Researcher: The target is a PqqD family protein from an unclassified Raineyella, possibly a single domain of it: MRYRWPDRIGHVIEGERVIVALLPDGAPKALDGAGAAIWQLAEDGTAEEIAVELGTAYGVAAEDLLPAVREFCAELVDRGFLETA

The starting antibody Fv, numbered sequentially along each chain: VH: QVQLVQSGAEVKETGESLNISCKVSGNSFTDHWISWVRQMPGNGLEWMGRINLEDSVTNYRPSFQGHVTISADKSTSTAYLQWRSLKASDTAMYYCARRKYEIGRETDELILTSIWGQGTMVTVSS VL: EIVMTQSPLTLPVTPGAPASISCRSSQSLLYYGESPPVDWYLQKPGQSPQLLIYLVSKRASGVPDRFSGSGSGTDFTLKISRVEAEDVGVYYCMQLLGLFDFGQGTRLEIK

Computed backbone of the complex, before any changes:
Amino acid sequence: MRYRWPDRIGHVIEGERVIVALLPDGAPKALDGAGAAIWQLAEDGTAEEIAVELGTAYGVAAEDLLPAVREFCAELVDRGFLETA
Amino acid sequence: QVQLVQSGAEVKETGESLNISCKVSGNSFTDHWISWVRQMPGNGLEWMGRINLEDSVTNYRPSFQGHVTISADKSTSTAYLQWRSLKASDTAMYYCARRKYEIGRETDELILTSIWGQGTMVTVSS
Amino acid sequence: EIVMTQSPLTLPVTPGAPASISCRSSQSLLYYGESPPVDWYLQKPGQSPQLLIYLVSKRASGVPDRFSGSGSGTDFTLKISRVEAEDVGVYYCMQLLGLFDFGQGTRLEIK
Repeated sequence: MRYRWPDRIGHVIEGERVIVALLPDGAPKALDGAGAAIWQLAEDGTAEEIAVELGTAYGVAAEDLLPAVREFCAELVDRGFLETA
Repeated sequence: QVQLVQSGAEVKETGESLNISCKVSGNSFTDHWISWVRQMPGNGLEWMGRINLEDSVTNYRPSFQGHVTISADKSTSTAYLQWRSLKASDTAMYYCARRKYEIGRETDELILTSIWGQGTMVTVSS
Repeated sequence: EIVMTQSPLTLPVTPGAPASISCRSSQSLLYYGESPPVDWYLQKPGQSPQLLIYLVSKRASGVPDRFSGSGSGTDFTLKISRVEAEDVGVYYCMQLLGLFDFGQGTRLEIK
């Protein structure tokens, strides 16, 4: 399963956090830490690709992170901040 | 709340087979890893191997590969540790544990949760 | 396989005093970002182990802030700023690069 950003997503990067919103009227959501990284990596990617990148950043095997990445991406899809391609 | 509930204590003889279990209750999500950890009497903890409950992918410490089999039944959310032929040196406490990364709801930070079963004492007499 | 060597193996401590437990790996655990997957666990008498620290220095949920972890490369340390009676038990470090390797344990005692 490959993720992408919705066409009407807006975002602002503030240091290590990202604020996302569905334009024009969606309520903003702040993403921090690993959540911000996952959303940014999901612009065009699979959970497996995201887990590899996140694992490199944290010094953790991708296979140990993959369940967490899948769960978080599914939550973002449910809330409209990601789409499946 | 998630719990790992292990099968009861076992008293066996050398050469017998054994299957002990670890049931995950309180959560239906199965895409996670369950480890088995041995603690021999008076000794420390020793990781034996792990299994992902969703797809049954397993990893073994090489010294245990071939001596034990780790398996799972995802329909019951249960992991198993199995011996075909017990040795006296298999006398130990056996724990299962779930070590799982999550993205925290409030902070979006990567957090680790670790839940352990109560242990299964296995005594093997010669 | 990575050998994790703990010292001391037994640590008697006066109540309220600080405690420090060392864990040394046989190979460098340096990784990208310098927070390798090193855990600390406590096994209280008659209980299953419980997680205290992960990724070298992060406290698990519900762990008091008197517990802290630090280290890099081959050297990792668990500190307890003020030991309490409930802290009695065996402390294990564990590294998680490749295989999962526990240290041999440090038994903390109140004297």

Modeller: Every structure and binding outcome here is computed rather than measured.

Researcher: Assume light-chain Y32S and P37L are introduced. Y32 rests against target T56, and P37 grazes target G59. Is binding predicted to drop?

Modeller: Yes, steeply. No reliable binding arrangement emerges. Such sparse contacts hardly explain that, though replacing the proline may reshape CDR-L1.

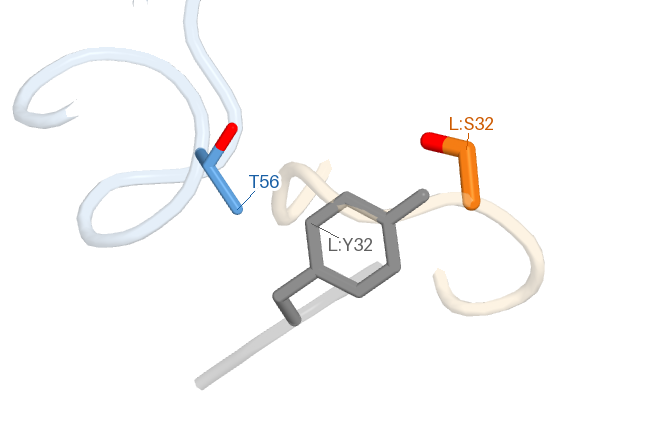
Light-chain Y32S near target T56, overlaid on the earlier pose, with old side chain gray, new orange and target residues blue. Only one of the repeated predictions is pictured each time, with dashes for its possible hydrogen bonds; the description keeps to bonds found in a majority of the models.

Researcher: Heavy-chain R50 forms salt bridges with target E63 and D64, and heavy-chain R105 brushes target E75. Could R50L with R105T boost binding?

Modeller: No, predicted binding falls sharply, and the antibody cannot be placed with confidence. Removing two positive charges probably suits this acidic surface poorly.

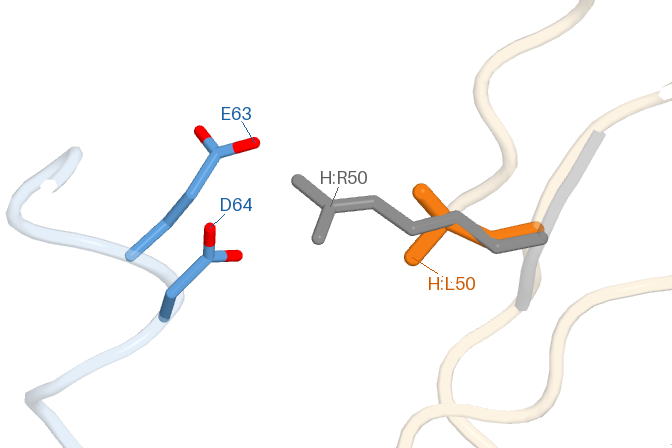
Heavy-chain R50L beside target E63 and D64, overlaid on the earlier pose.

Researcher: Rate heavy-chain D31I with light-chain Y31P, Y32F and P37V. D31 contacts target P67 and pairs with target R70; the light-chain residues touch target T56 or G59.

Modeller: Harmful, most likely. The antibody docks differently: light-chain F32 meets target F72 and E75, V37 meets target I19 and P28, and P31 skims target R79. Heavy-chain I31 finds no lasting partner. The new packing apparently cannot replace the original fit.

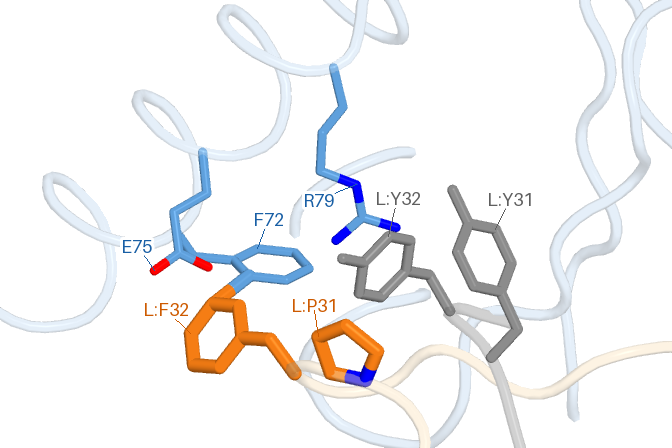
Light-chain Y32F and Y31P near target F72, E75 and R79, with the old binder overlaid on the new pose.

Researcher: Light-chain G33 grazes target A57, while light-chain L97 makes no consistent contact. Does the G33A, L97G variant lose affinity?

Modeller: No, it gains predicted affinity and becomes the incumbent. A33 only brushes target G59, and G97 stays clear. The contacts don't explain the gain; loop shape might.

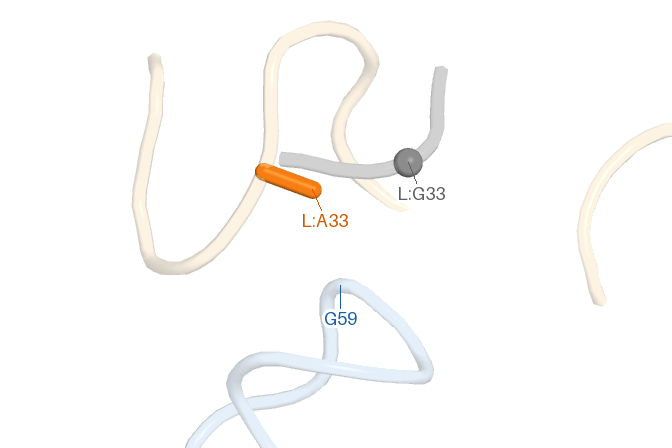
Light-chain G33A near target G59, with the old binder overlaid on the new pose.

Researcher: Evaluate heavy-chain D31S with light-chain P37F: better, worse or equivalent? D31 holds target P67 and R70, and P37 skims target G59.

Modeller: A worse binder, by prediction. F37 settles against target G59, but S31 loses the salt bridge. Heavy-chain W33 also loses its hydrogen bond to the target E63 backbone, and light-chain Y32 its contact with G59. Those losses probably outweigh the added packing.

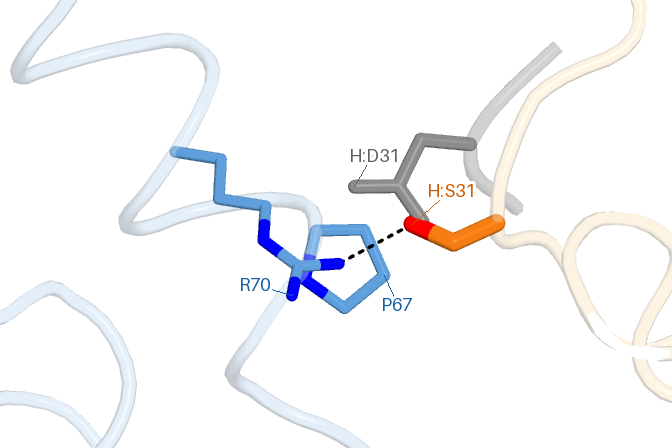
Heavy-chain D31S beside target P67 and R70.

Researcher: Heavy-chain D108 hydrogen-bonds to the backbone of target D32, A34 and G35, close to D32's negative charge. Light-chain Y32 now leans on target G59. True or false: D108G with Y32P changes binding very little.

Modeller: False; predicted binding improves, and this becomes the incumbent. G108 keeps the backbone bonds to target A34 and G35, while P32 makes no regular contact. Relief of charge repulsion is a plausible reason, though neither edit is isolated.

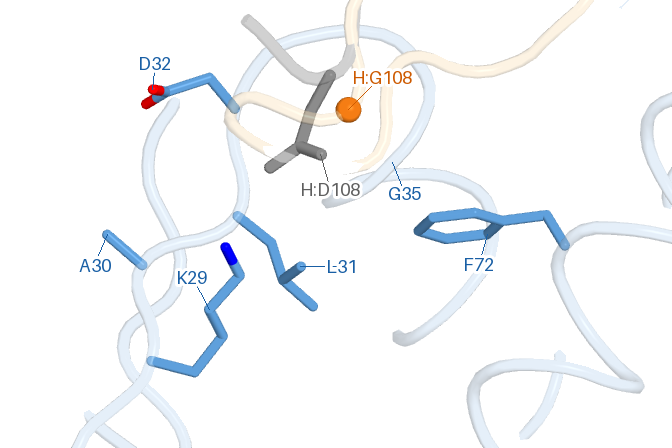
Heavy-chain D108G near target L31, D32, G35 and F72.

Researcher: Assume heavy-chain G108L and L110V are introduced. G108 bonds to the target A34 and G35 backbone, and L110 lies against target Y58 and L65. Is binding predicted to drop?

Modeller: Yes. L108 keeps those bonds and adds packing with target L31, D32 and F72, but V110 no longer reaches L65. Valine may be too short, or leucine may crowd position 108.

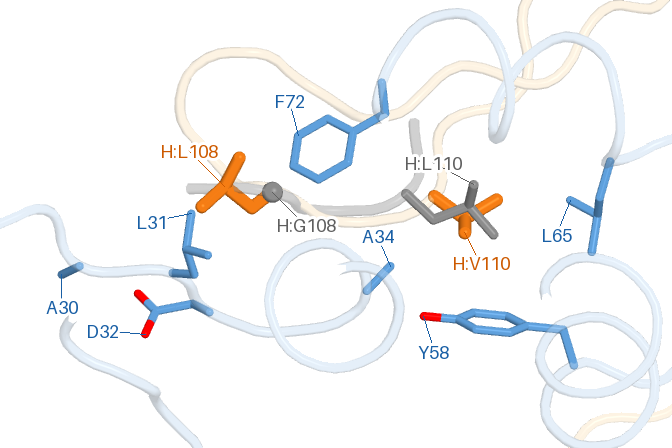
Heavy-chain G108L and L110V among target L31, D32, Y58, L65 and F72.

Researcher: Could heavy-chain Y101K, T107L and L110D with light-chain Y31L boost binding? Y101 covers target V60, D64 and L65; T107 shares a backbone bond with target D32; L110 contacts target Y58 and L65; Y31 touches target G59.

Modeller: No, it likely reduces binding greatly, leaving no dependable pose. Two charges replace the side chains covering target L65, and burying them would probably be costly.

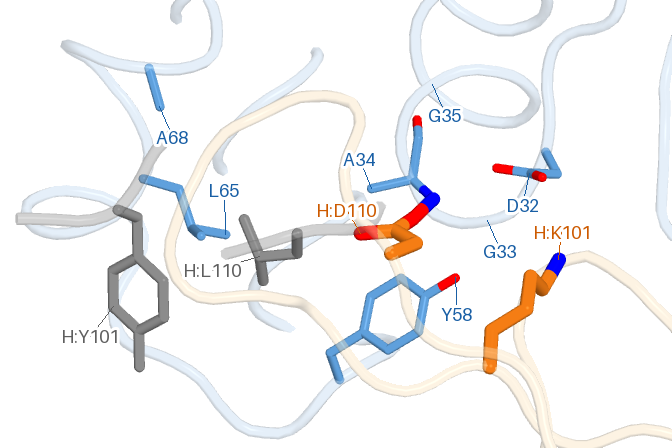
Heavy-chain L110D and Y101K near target Y58, L65 and A68.

Researcher: Rate heavy-chain W33K with I103H. W33 touches target E63 and bonds to its backbone; I103 nestles among target I38, A68 and F72.

Modeller: Harmful, most likely. K33 pairs with target E63 and D64. H103 contacts target E71 and F72 and hydrogen-bonds to E75, but leaves I38 and A68. Despite extra packing by heavy-chain T107 and L110, the salt bridges to target R70 and E71 disappear, as does the G108 bond to target A34. Polar histidine may sit poorly in this greasy pocket.

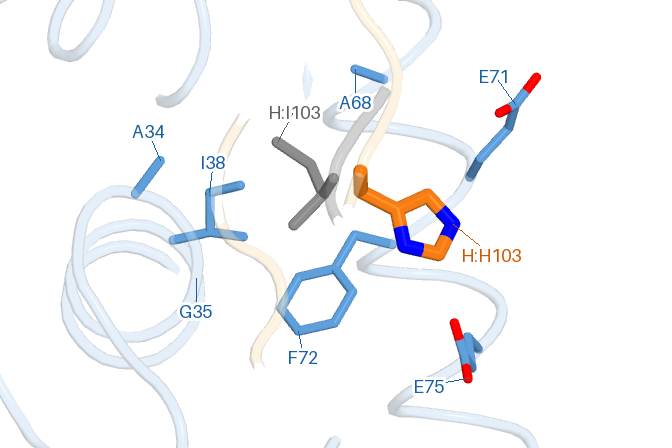
Heavy-chain I103H among target I38, A68, E71, F72 and E75.

Researcher: Does a variant with heavy-chain I103V and E109G plus light-chain E34G and P36S lose affinity? I103 occupies that pocket, E109 grazes target D32, P36 grazes target G59, and E34 has no stable partner.

Modeller: Yes, much predicted affinity is lost. V103 retains only target F72, G109 still grazes D32, and G34 and S36 hold nothing. Heavy-chain L110 gains target A34, and light-chain A33 gains target A57. Adding two glycines and removing a proline may loosen the loops, but no single edit can be blamed.

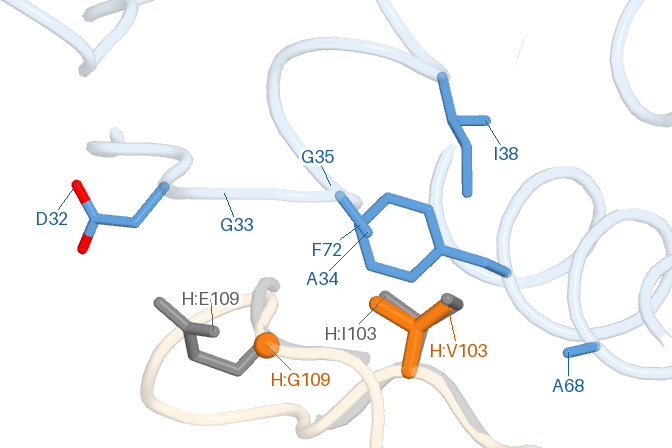
Heavy-chain I103V and E109G near target D32, I38, A68 and F72.

Researcher: Evaluate heavy-chain R105D with light-chain Y31W. R105 now has a backbone hydrogen bond with target K29 and pairs with target E75; Y31 rests on target G59.

Modeller: Predicted to be equivalent, so the incumbent stays. D105 sits near the like-charged target E75 but pairs with target R79, perhaps trading one salt bridge for another. W31 makes no lasting contact, and heavy-chain W33 stops packing against target E63.

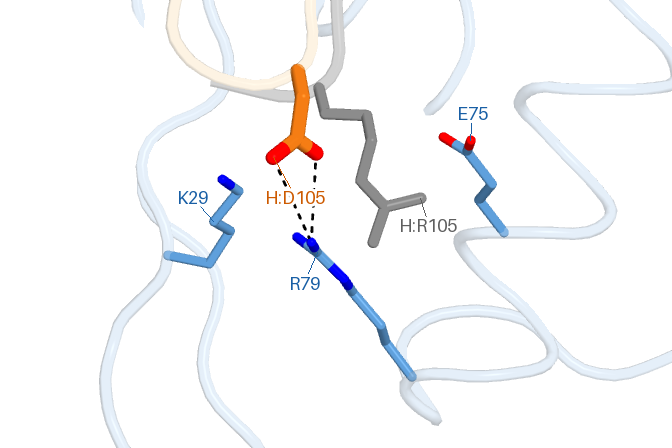
Heavy-chain R105D near target K29, E75 and R79.

Researcher: Heavy-chain E102 brushes target A68, and light-chain P37 now sits against target G59. True or false: E102D with P37F changes binding very little.

Modeller: False; predicted binding deteriorates. F37 reaches target G59 and V60, but D102 lies near target E71, which probably repels it. Every variant replacing P37 so far has also fared worse, so its rigidity may matter.

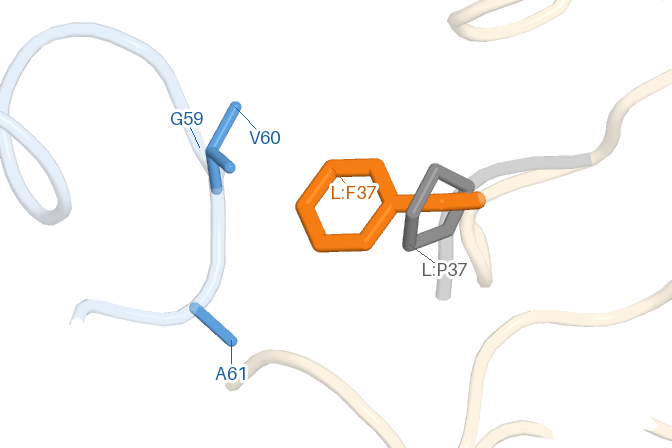
Light-chain P37F near target G59, V60 and A61, with the old binder overlaid on the new pose.

Researcher: Assume heavy-chain N59D and Y101D are introduced. N59 skims target E63, and Y101 covers target V60, D64 and L65. Is binding predicted to drop?

Modeller: Yes, heavily, with no convincing complex. Both edits bring negative charge toward target acids, and the tyrosine's packing goes too, which could explain it.

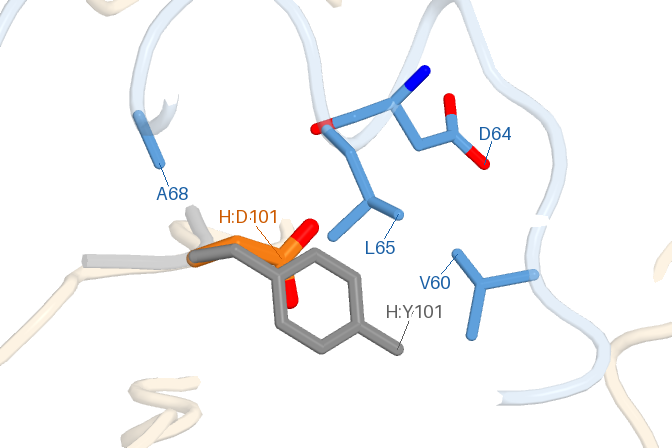
Heavy-chain Y101D near target V60, D64, L65 and A68.

Researcher: Could heavy-chain D31L with I103W boost binding? D31 engages target P67 and R70, and I103 contacts target I38, A68 and F72.

Modeller: No, predicted binding is far weaker. W103 keeps those neighbours and adds target A34, L54, Y58 and L65, while L31 merely grazes P67. The lost salt bridge, an overfilled pocket or both may cancel the extra contact.

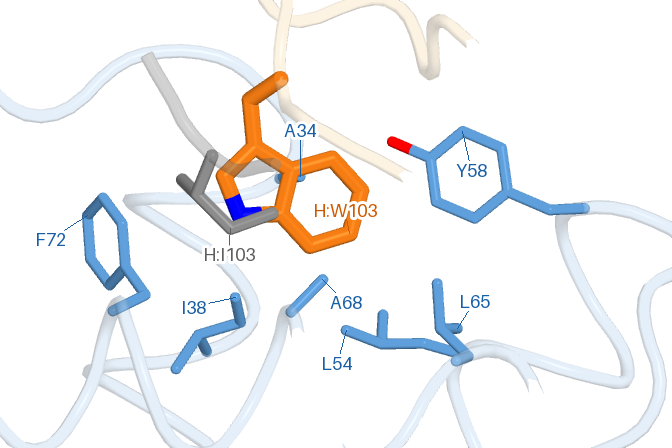
Heavy-chain I103W among target I38, L54, Y58, L65 and F72.

Researcher: Rate heavy-chain D31F with L110Q. D31 pairs with target R70 beside P67, and L110 rests on target Y58 and L65.

Modeller: Very harmful, most likely; no trustworthy pose remains. Both seem mismatched: phenylalanine cannot form the salt bridge, and glutamine is polar for a hydrophobic patch.

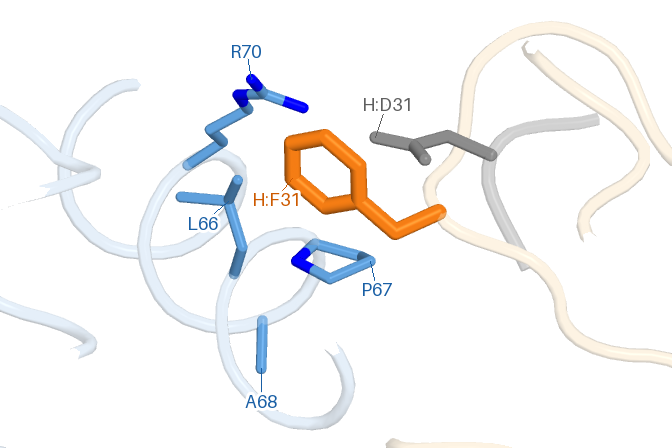
Heavy-chain D31F near target P67 and R70, overlaid on the earlier pose.

Researcher: Does the heavy-chain I103H, T107N variant lose affinity? I103 sits among target I38, A68 and F72, and T107 bonds backbone to backbone with target D32.

Modeller: Yes, the predicted loss is large, and the docking becomes uncertain. Both variants carrying H103 fare worse, suggesting the pocket prefers a nonpolar residue, though N107 may contribute.

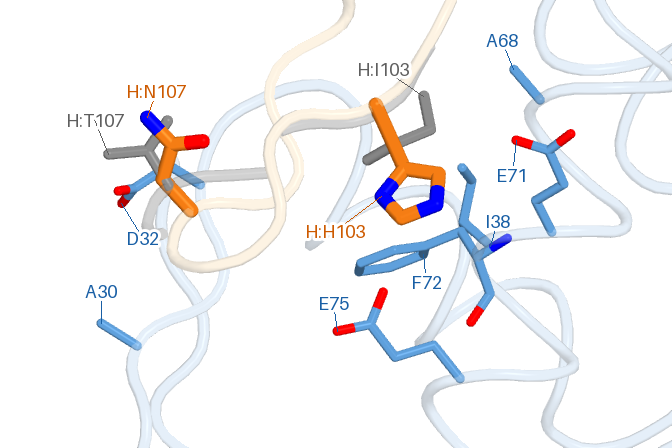
Heavy-chain I103H and T107N near target D32, I38, F72 and E75.

Researcher: Evaluate heavy-chain K100H, I103M and L110W with light-chain E34I. K100 pairs with target E71; I103 and L110 cover the patch around target F72 and L65; E34 holds nothing.

Modeller: A much worse binder, by prediction, with no settled pose. Mostly neutral histidine probably forfeits the salt bridge, and tryptophan may crowd the patch.

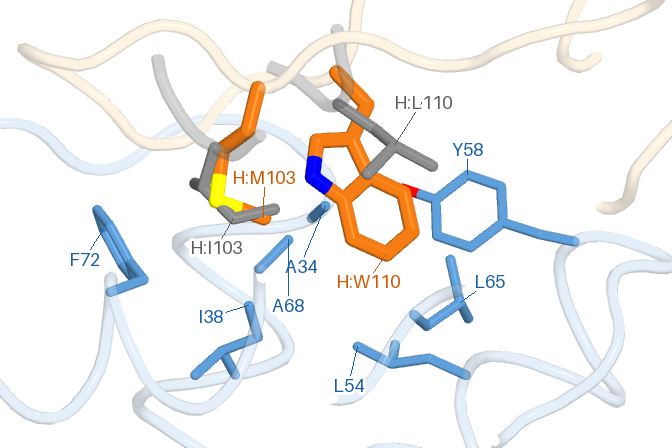
Heavy-chain L110W and I103M among target I38, Y58, L65 and F72.

Researcher: Take heavy-chain I103V and G104D with light-chain Y31F and L96R. I103 touches target I38, A68 and F72, and Y31 touches target G59; G104 and L96 have no regular partners. True or false: binding changes very little.

Modeller: False; predicted binding improves, making this the incumbent. Light-chain R96 forms salt bridges with target E63 and D64, and heavy-chain R99 now pairs with D64. V103 keeps only F72, D104 and F31 make no lasting contact, and heavy-chain W33 stops packing against E63. The added charge pairing is the likeliest reason, though it isn't isolated. Valine at 103 appears tolerable after all.

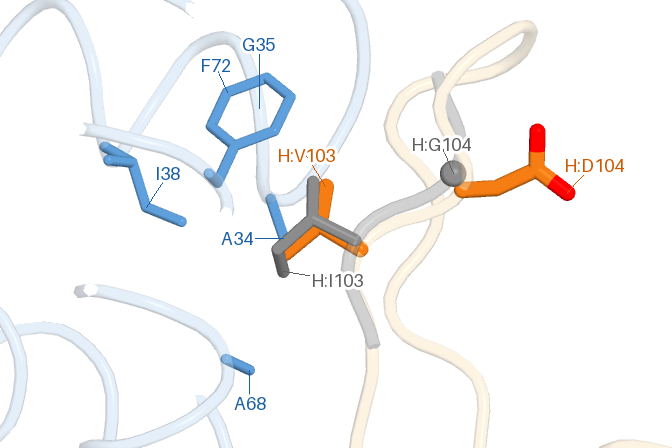
Heavy-chain I103V and G104D near target I38, A68 and F72.

Researcher: Which design is best overall?

Modeller: That one, predicted to bind far better than the start, with a confidently modelled interface. It carries heavy-chain I103V, G104D and D108G, and light-chain Y31F, Y32P, G33A, L96R and L97G.

Its sequence: VH: QVQLVQSGAEVKETGESLNISCKVSGNSFTDHWISWVRQMPGNGLEWMGRINLEDSVTNYRPSFQGHVTISADKSTSTAYLQWRSLKASDTAMYYCARRKYEVDRETGELILTSIWGQGTMVTVSS VL: EIVMTQSPLTLPVTPGAPASISCRSSQSLLFPAESPPVDWYLQKPGQSPQLLIYLVSKRASGVPDRFSGSGSGTDFTLKISRVEAEDVGVYYCMQRGGLFDFGQGTRLEIK

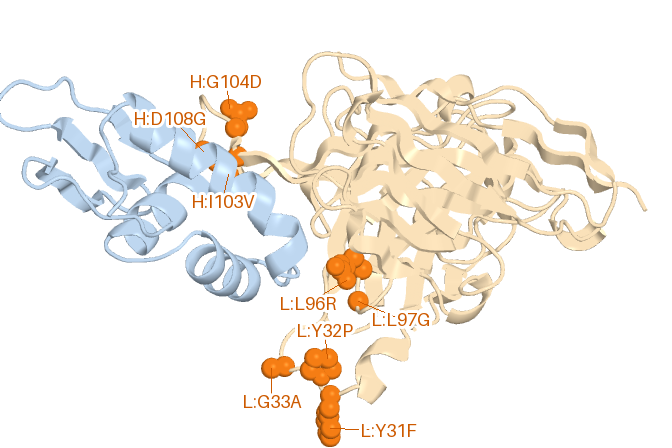
The final complex, target pale blue and binder pale orange, with side chains that differ from the start as orange spheres.

Researcher: What does this target want from a binder?

Modeller: The predictions favor matched charges around a hydrophobic patch, although every variant combines edits, so individual roles are inferred. Target E63 and D64 suit arginines at heavy-chain 50 and 99 and light-chain 96. Target E71 suits heavy-chain K100, and target R70 suits heavy-chain D31. Heavy-chain 105 seems to accept either charge.

Target Y58, V60, L65 and F72 favor packing from heavy-chain Y101, L110 and a modest aliphatic residue at 103. Heavy-chain G108 bonds to the target A34 and G35 backbone without repelling target D32, and light-chain P37 seems worth keeping against target G59.

The predictions discourage polar or oversized replacements on that patch, unpartnered acids beside the target's own, and giving up the salt bridge to R70 for extra packing.